# Nanobody variants against a Chloroflexota MPN domain-containing protein

The target is an MPN domain-containing protein from Chloroflexota: MKISRRELLLIKQHAEFETPNECCGILGGKNNQVKNVYQIDNVVASPTRYLMDPEQQLKATLDLENRGLEIIGFYHSHTNSEAYPSSTDVRMAVQSGWLDILYILISVKDSEVKAYKIESNGEIIEQDVIICDD

The starting nanobody (VHH), numbered sequentially along its chain, is: QVQLVESGGGLVRPGGSLRLSCAASGSISGFLFMGWYRQAPGKQRELVARISIGGSTKYADSVKGRFTISRDNAKNAVYLQMNSLKPEDTAVYYCNARDLIGLPNGYWGQGTQVTVSS

Predicted complex (target, then binder):
Amino acid sequence: MKISRRELLLIKQHAEFETPNECCGILGGKNNQVKNVYQIDNVVASPTRYLMDPEQQLKATLDLENRGLEIIGFYHSHTNSEAYPSSTDVRMAVQSGWLDILYILISVKDSEVKAYKIESNGEIIEQDVIICDD
Amino acid sequence: QVQLVESGGGLVRPGGSLRLSCAASGSISGFLFMGWYRQAPGKQRELVARISIGGSTKYADSVKGRFTISRDNAKNAVYLQMNSLKPEDTAVYYCNARDLIGLPNGYWGQGTQVTVSS
């Protein structure tokens, strides 16, 4: 995944501002390069779980499509754990069928951002996060 | 409670065509995305095509130009027109739908077999 320093800062700031609660959002782009960040409300307001607001997801999906962009990935934060998918994260990814996008984890504790693919059998494969300046 | 029912699978010769259909039952206002995934023996389930509620499509590279996805939002139905079928397209095809309420959330059909052979 290619992402600018500005876009990386936006998701890290989102994660910090929502602490102690988990934050979440959508990364839109093309050719595995992030072009737009959609910060989405976490409707469960929880330090250990997230659920994206359905209306904001719809608006973000329609907006990125109007811009000729696709979903690159979903991001969420872990407030007190490492940037790695939990067993709940994996189960939800497989159940949803979002198997062709990236899962971006932000660790507030470790100040770290990592990206993963999740396979249909629950296998977690780390993917590169490449910083590309505009 | 939502149930997805696939139909239209079968045996076809190389170069032939099939049309898959998937209909949702239940009281649901709509799906943000509907799509088709396939799984060949010994492989992971992979995206074939998906279509958003707004009509935007994504195709796997291996099917671009041969397959066409469409949807009927009023019927909560999704269709896959498969042309110029190849032996490599042999798989179980699964319908998937992702609901506007609660995320990530999704429903899977039971699958329909597509076999492309002489």

Every structure and every change in binding described here is predicted, not measured.

## S52A

In predicted binding, is the S52A variant an improvement or a regression over the starting design? An improvement. In the binder's CDR2, Ser52 hydrogen-bonds to the target's helical Glu65, whereas Ala52 simply rests against it. The binder's Gly54 and Gly55 gain backbone hydrogen bonds to Glu65, and its Ile53 meets target Leu58. Removing the hydroxyl may let the loop itself settle around the glutamate. This variant becomes the incumbent, the best design so far.

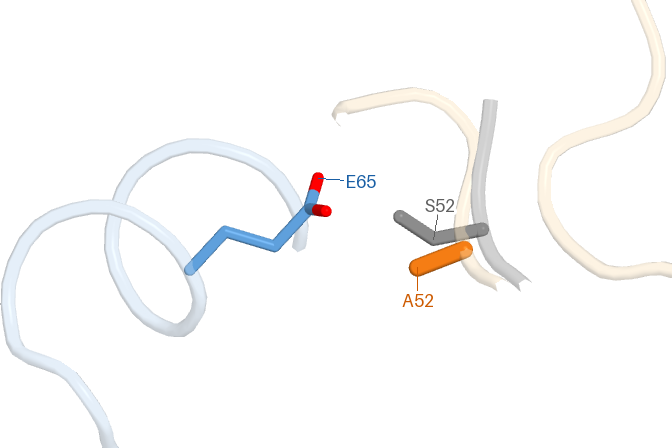
S52A beside target Glu65, with the old side chain gray, the new one orange and target residues blue. Throughout, dashed lines are the polar contacts of just the one model drawn; the discussion ignores those that don't recur across predictions.

## R98Q

How does the R98Q variant compare with the incumbent in predicted affinity? It outperforms it and takes its place. In CDR3, the binder's Gln98, like the arginine before it, hydrogen-bonds to the backbone of target Ser96 and lies against target Trp98. It also adds a hydrogen bond to that tryptophan, although the binder's Leu103 leaves target Leu51. A shorter, neutral amide probably suits this partly aromatic spot better than a long, charged side chain.

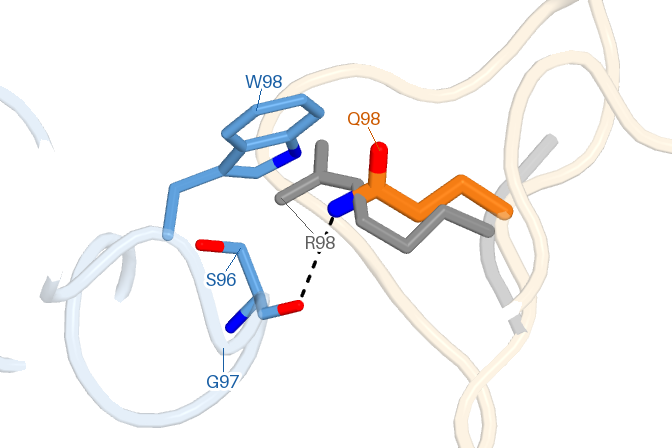
R98Q with target Ser96, Gly97 and Trp98.

## K58S and N96D

Suppose someone swaps in K58S and N96D. Would that be an upgrade for binding? No, a large predicted downgrade. The binder's Lys58, in CDR2, forms salt bridges with target Glu70 and Asp100, while Ser58 only grazes Glu70. In CDR3, Asn96 hydrogen-bonds to the backbone of target Ser96, a bond that Asp96 loses. Both replacements make the binder more negative against an acidic target, and either could be responsible.

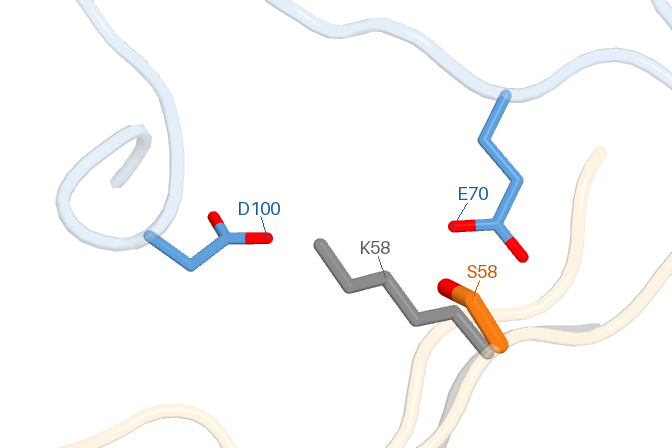
K58S with target Glu70 and Asp100.

## L32Y and Q98N

Is the variant with L32Y and Q98N an improvement or a regression? The prediction is a regression. The binder's Leu32, in CDR1, sits against Gln57, Leu58 and Thr61 of a target helix. Tyr32 adds a hydrogen bond to the backbone of target Pro54 but loses Thr61. The binder's Asn98 keeps the glutamine's contacts with target Ser96 and Trp98. That casts suspicion on the tyrosine, though the pair cannot be separated here.

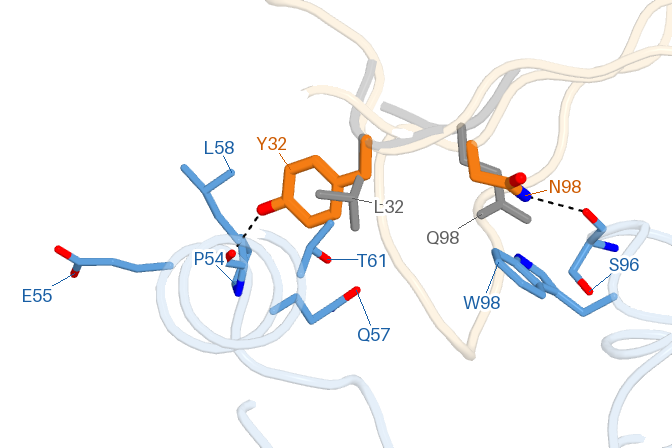
L32Y and Q98N with target Pro54, Gln57, Leu58, Thr61, Ser96 and Trp98.

## A52H and N96Y

How does the variant with A52H and N96Y compare in expected affinity? It falls far short of the incumbent. The binder's Ala52 had nestled against target Glu65, and its Asn96 had bonded to the backbone of target Ser96. With rings at both positions, the complex cannot be modelled with confidence. Crowding is plausible, but there are no reliable contacts to show it.

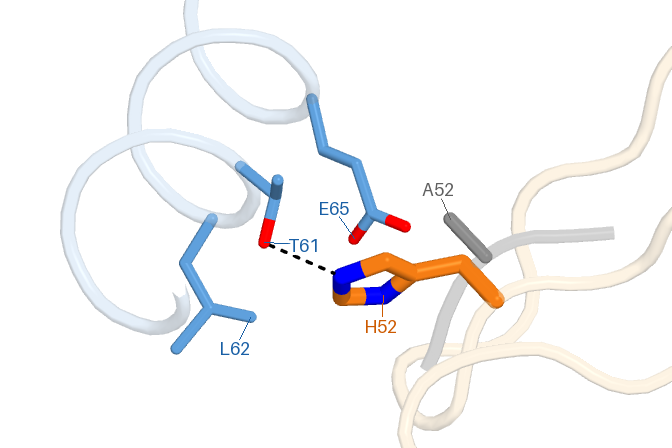
A52H with target Thr61, Leu62 and Glu65.

## L103K

Would swapping in L103K be an upgrade? No, predicted binding is more of a wash, and the incumbent stays. In CDR3, the binder's Leu103 touches target Gln57 and Phe74, while Lys103 leans on target Leu51 instead. In the framework, Gln44 stops resting on target Asn121, and Arg45 loses its backbone bond to target Ser120. Tolerance of a charge suggests that position 103 is not tightly buried.

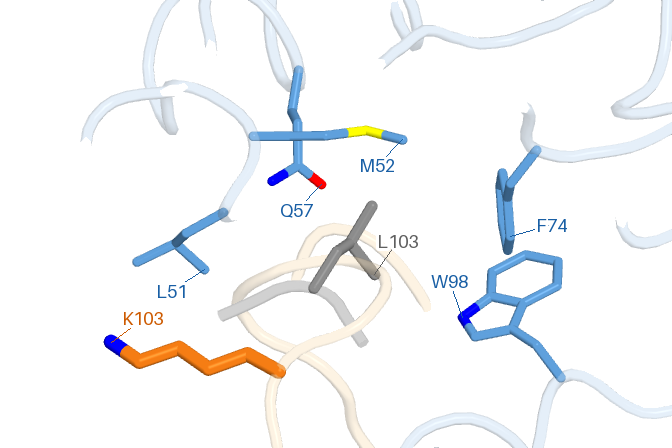
L103K with target Leu51, Gln57 and Phe74.

## G102F

In terms of binding, is G102F an improvement or a regression? A predicted improvement, and it is carried forward. The binder's Gly102, in CDR3, has no lasting contact with the target. Phe102 settles among target Met52, Phe74, Met92, Ser96, Trp98 and Tyr103. The binder's Ile101 also reaches target Trp98, and its Leu103 returns to Leu51, while its Pro104 leaves Met92. The ring appears to fill a pocket of aromatic and methionine side chains that glycine leaves empty.

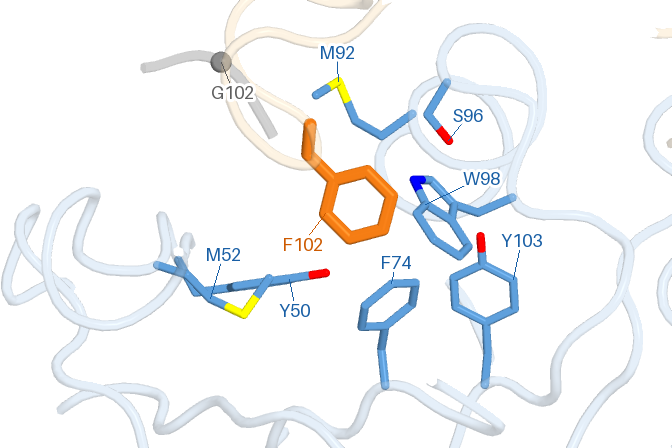
G102F with target Met52, Phe74, Met92, Ser96, Trp98 and Tyr103, the old binder laid onto the new pose.

## S56L and I101L

How does the variant with S56L and I101L compare in predicted affinity? It falls short of the incumbent. In CDR2, Leu56 keeps the packing and backbone bond with target Glu65 but lacks the serine's side-chain hydrogen bond. In CDR3, Leu101 retains the isoleucine's contacts with target Gln57, Phe74 and Trp98, yet neighbouring Phe102 trades target Ser96 and Trp98 for Ala93. Either the missing hydroxyl or a nudge to the ring could explain the result.

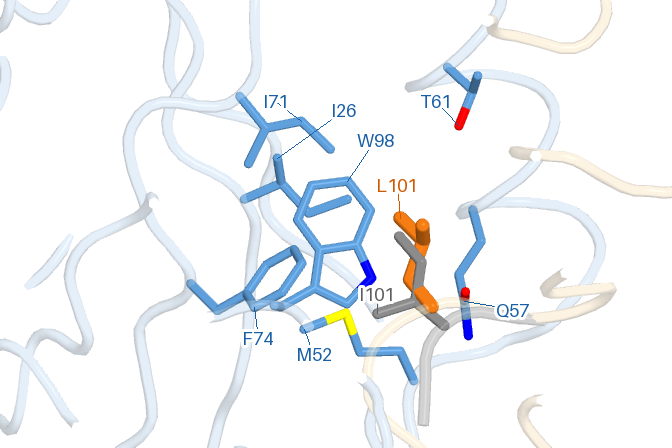
I101L with target Met52, Gln57, Phe74 and Trp98.

## L103G

Suppose L103G goes in. Is that an upgrade? No, modelled binding is about level, so the incumbent remains. The binder's Leu103 rests on target Leu51, whereas Gly103 only brushes Leu51 and Met92. Nearby, the binder's Ile101 gains contact with target Ile71 and a backbone bond to target Trp98, while Phe102 loses that tryptophan. As with lysine, the leucine seems dispensable.

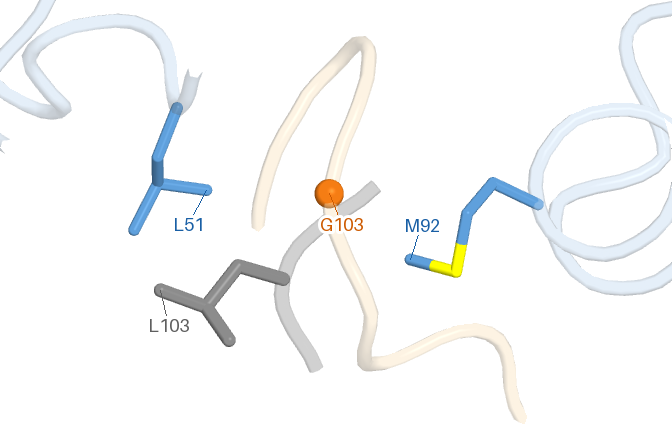
L103G with target Leu51 and Met92.

## L103G and G106N

Is L103G together with G106N an improvement or a regression? An improvement in predicted binding, and both replacements enter the incumbent. Gly103 gives up the contact with target Leu51. Further along CDR3, where Gly106 had no stable partner, Asn106 hydrogen-bonds to the backbone of target Gln95. Framework Arg45 gains a bond to the backbone of target Val94, while the binder's Asn105 leaves Gln95. Since L103G alone is neutral, the asparagine likely supplies the gain, though it may need the glycine's flexibility.

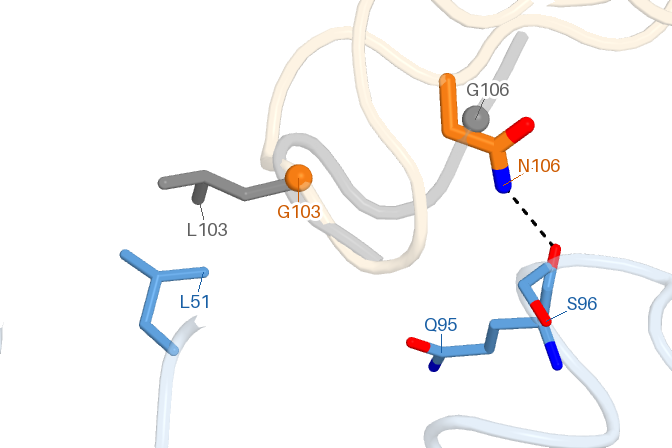
L103G and G106N with target Leu51, Gln95 and Ser96.

## L32G

How does the L32G variant compare in predicted affinity? It falls far below the incumbent. Without a side chain, this CDR1 position loses its hold on target Gln57, Leu58 and Thr61. In CDR2, Ala52 also parts from target Glu65 and Ile53 from Leu58. The leucine seems to help seat both loops against the helix.

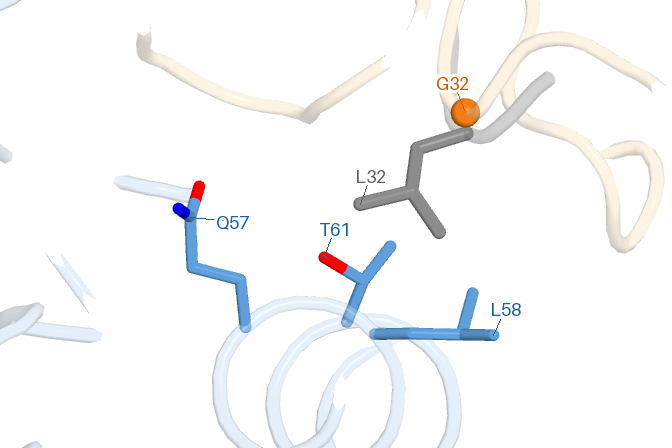
L32G with target Gln57, Leu58 and Thr61.

## F33S

Would putting in F33S be an upgrade? No, the predicted downgrade is large. The binder's Phe33, in CDR1, lies against target Thr61, Ile71 and Trp98. With serine there, no trustworthy arrangement of the complex emerges. A small polar side chain presumably cannot cover this largely hydrophobic patch.

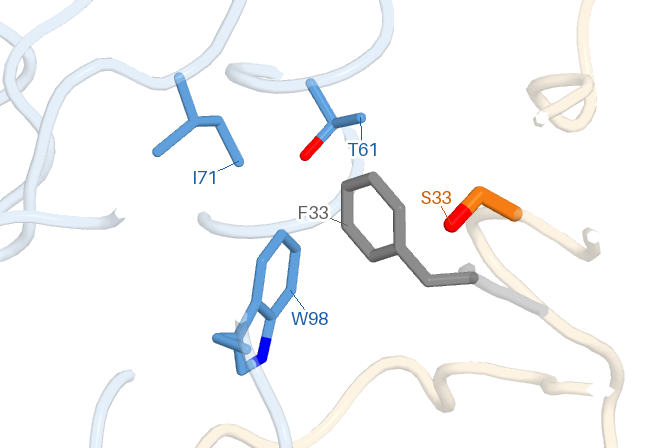
F33S with target Thr61, Ile71 and Trp98.

## L32F

For predicted binding, is L32F an improvement or a regression? A large regression. The binder's Phe32 keeps the leucine's contacts with target Gln57 and Leu58 but loses Thr61. Its Ile53 also leaves Leu58, and its Ile101 and Phe102 leave target Met52. Tyrosine, glycine and phenylalanine all forfeit Thr61, which suggests that leucine's branched shape matters beyond hydrophobicity alone.

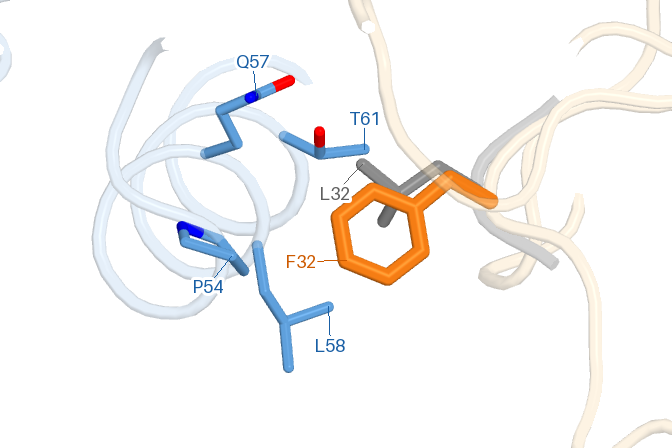
L32F with target Pro54, Gln57, Leu58 and Thr61.

## G54Y

How does the G54Y variant compare in expected affinity? It trails the incumbent by a wide margin. The binder's Gly54 hydrogen-bonds through its backbone to target Glu65, and with tyrosine the binder cannot be placed reliably. The ring may crowd the helix, or the CDR2 turn may need a backbone shape that glycine adopts most easily.

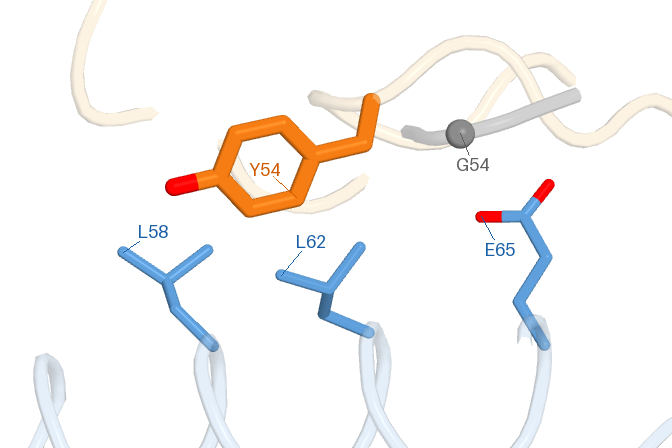
G54Y with target Leu58, Leu62 and Glu65.

## A52S and N105D

Suppose someone swaps in A52S and N105D. Is that an upgrade? No, the prediction is a wash, and neither is kept. The binder's Ser52 regains its hydrogen bond to target Glu65, while Gly54 and Gly55 lose theirs and Ile53 leaves target Leu58. CDR3 position 105 has no persistent contact as asparagine or aspartate. The binder's Arg50 gains a bond to the backbone of target Gly97, and its Phe102 reaches target Tyr50. These gains might compensate, but the contacts do not settle why undoing S52A costs so little here.

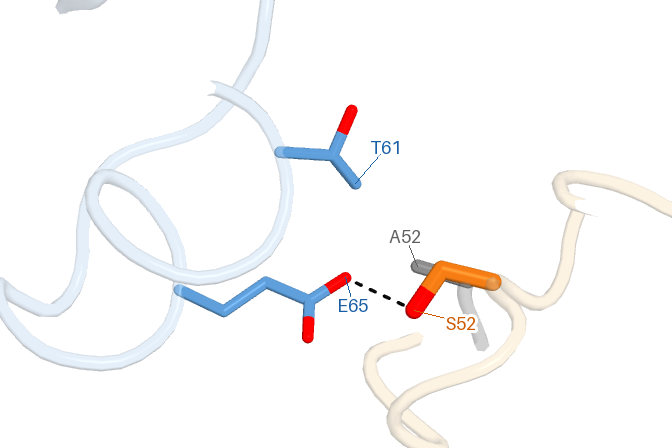
A52S with target Thr61 and Glu65.

## F102V

Is the F102V variant an improvement or a regression? A regression in predicted binding, so the incumbent stands. The binder's Val102 keeps target Phe74 but no longer reaches Met52, Met92, Ser96, Trp98 or Tyr103, and its neighbour Ile101 also loses Met52. Valine, like glycine, appears too small for this pocket.

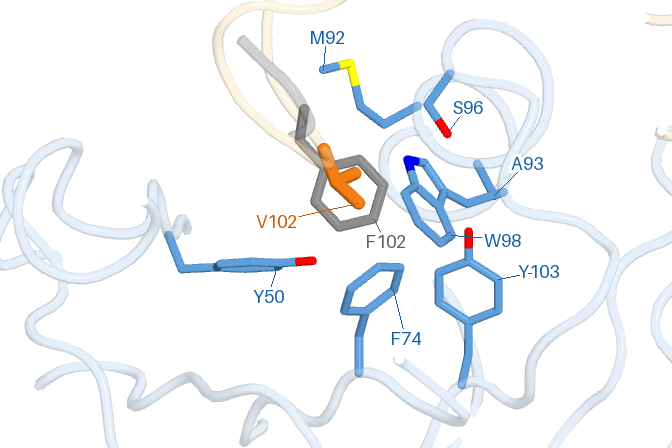
F102V with target Phe74, Met92, Ser96, Trp98 and Tyr103.

## The best design overall

The final incumbent carries S52A, R98Q, G102F, L103G and G106N. Its interface is confidently modelled, and it is predicted to bind far better than the starting design.

Its sequence is: QVQLVESGGGLVRPGGSLRLSCAASGSISGFLFMGWYRQAPGKQRELVARIAIGGSTKYADSVKGRFTISRDNAKNAVYLQMNSLKPEDTAVYYCNAQDLIFGPNNYWGQGTQVTVSS

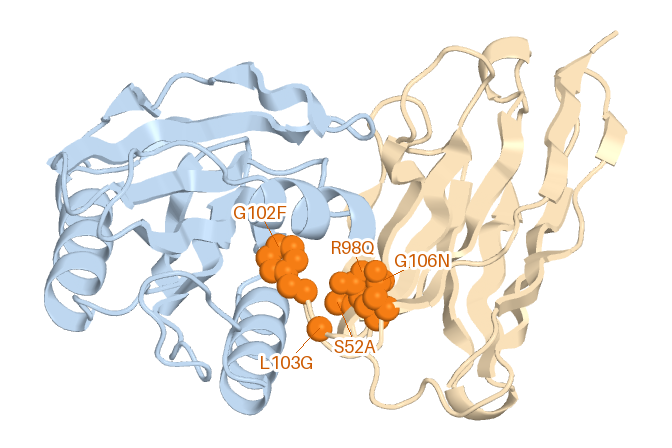
The whole final complex, with the target pale blue, the binder pale orange and the side chains that differ from the start as orange spheres.

## What this target wants from a binder

The predictions favor well-fitted hydrophobic side chains at the centre: leucine at binder position 32 against the target's Gln57, Leu58 and Thr61, phenylalanine at 33 against Ile71 and Trp98, and a large ring at 102 in the pocket lined by Met52, Phe74, Met92, Trp98 and Tyr103. Ile101 supports that packing, though it was only replaced as part of a pair.

Around target Glu65, they favor a compact CDR2 that offers backbone hydrogen bonds, with glycine at 54 and, less decisively, alanine at 52. Neutral amides suit the target's stretch from Gln95 to Trp98, namely binder Gln98 and probably Asn106. Paired replacements also argue for keeping the binder's Ser56 and Asn96, and its Lys58 opposite target Glu70 and Asp100. Position 103 is permissive, and 105 may be too.

The predictions disfavor shrinking the binder's side chains at 32, 33 or 102, putting a ring at 32 or 54, and, more tentatively, adding bulk at 52 or 96 or shifting the interface toward negative charge.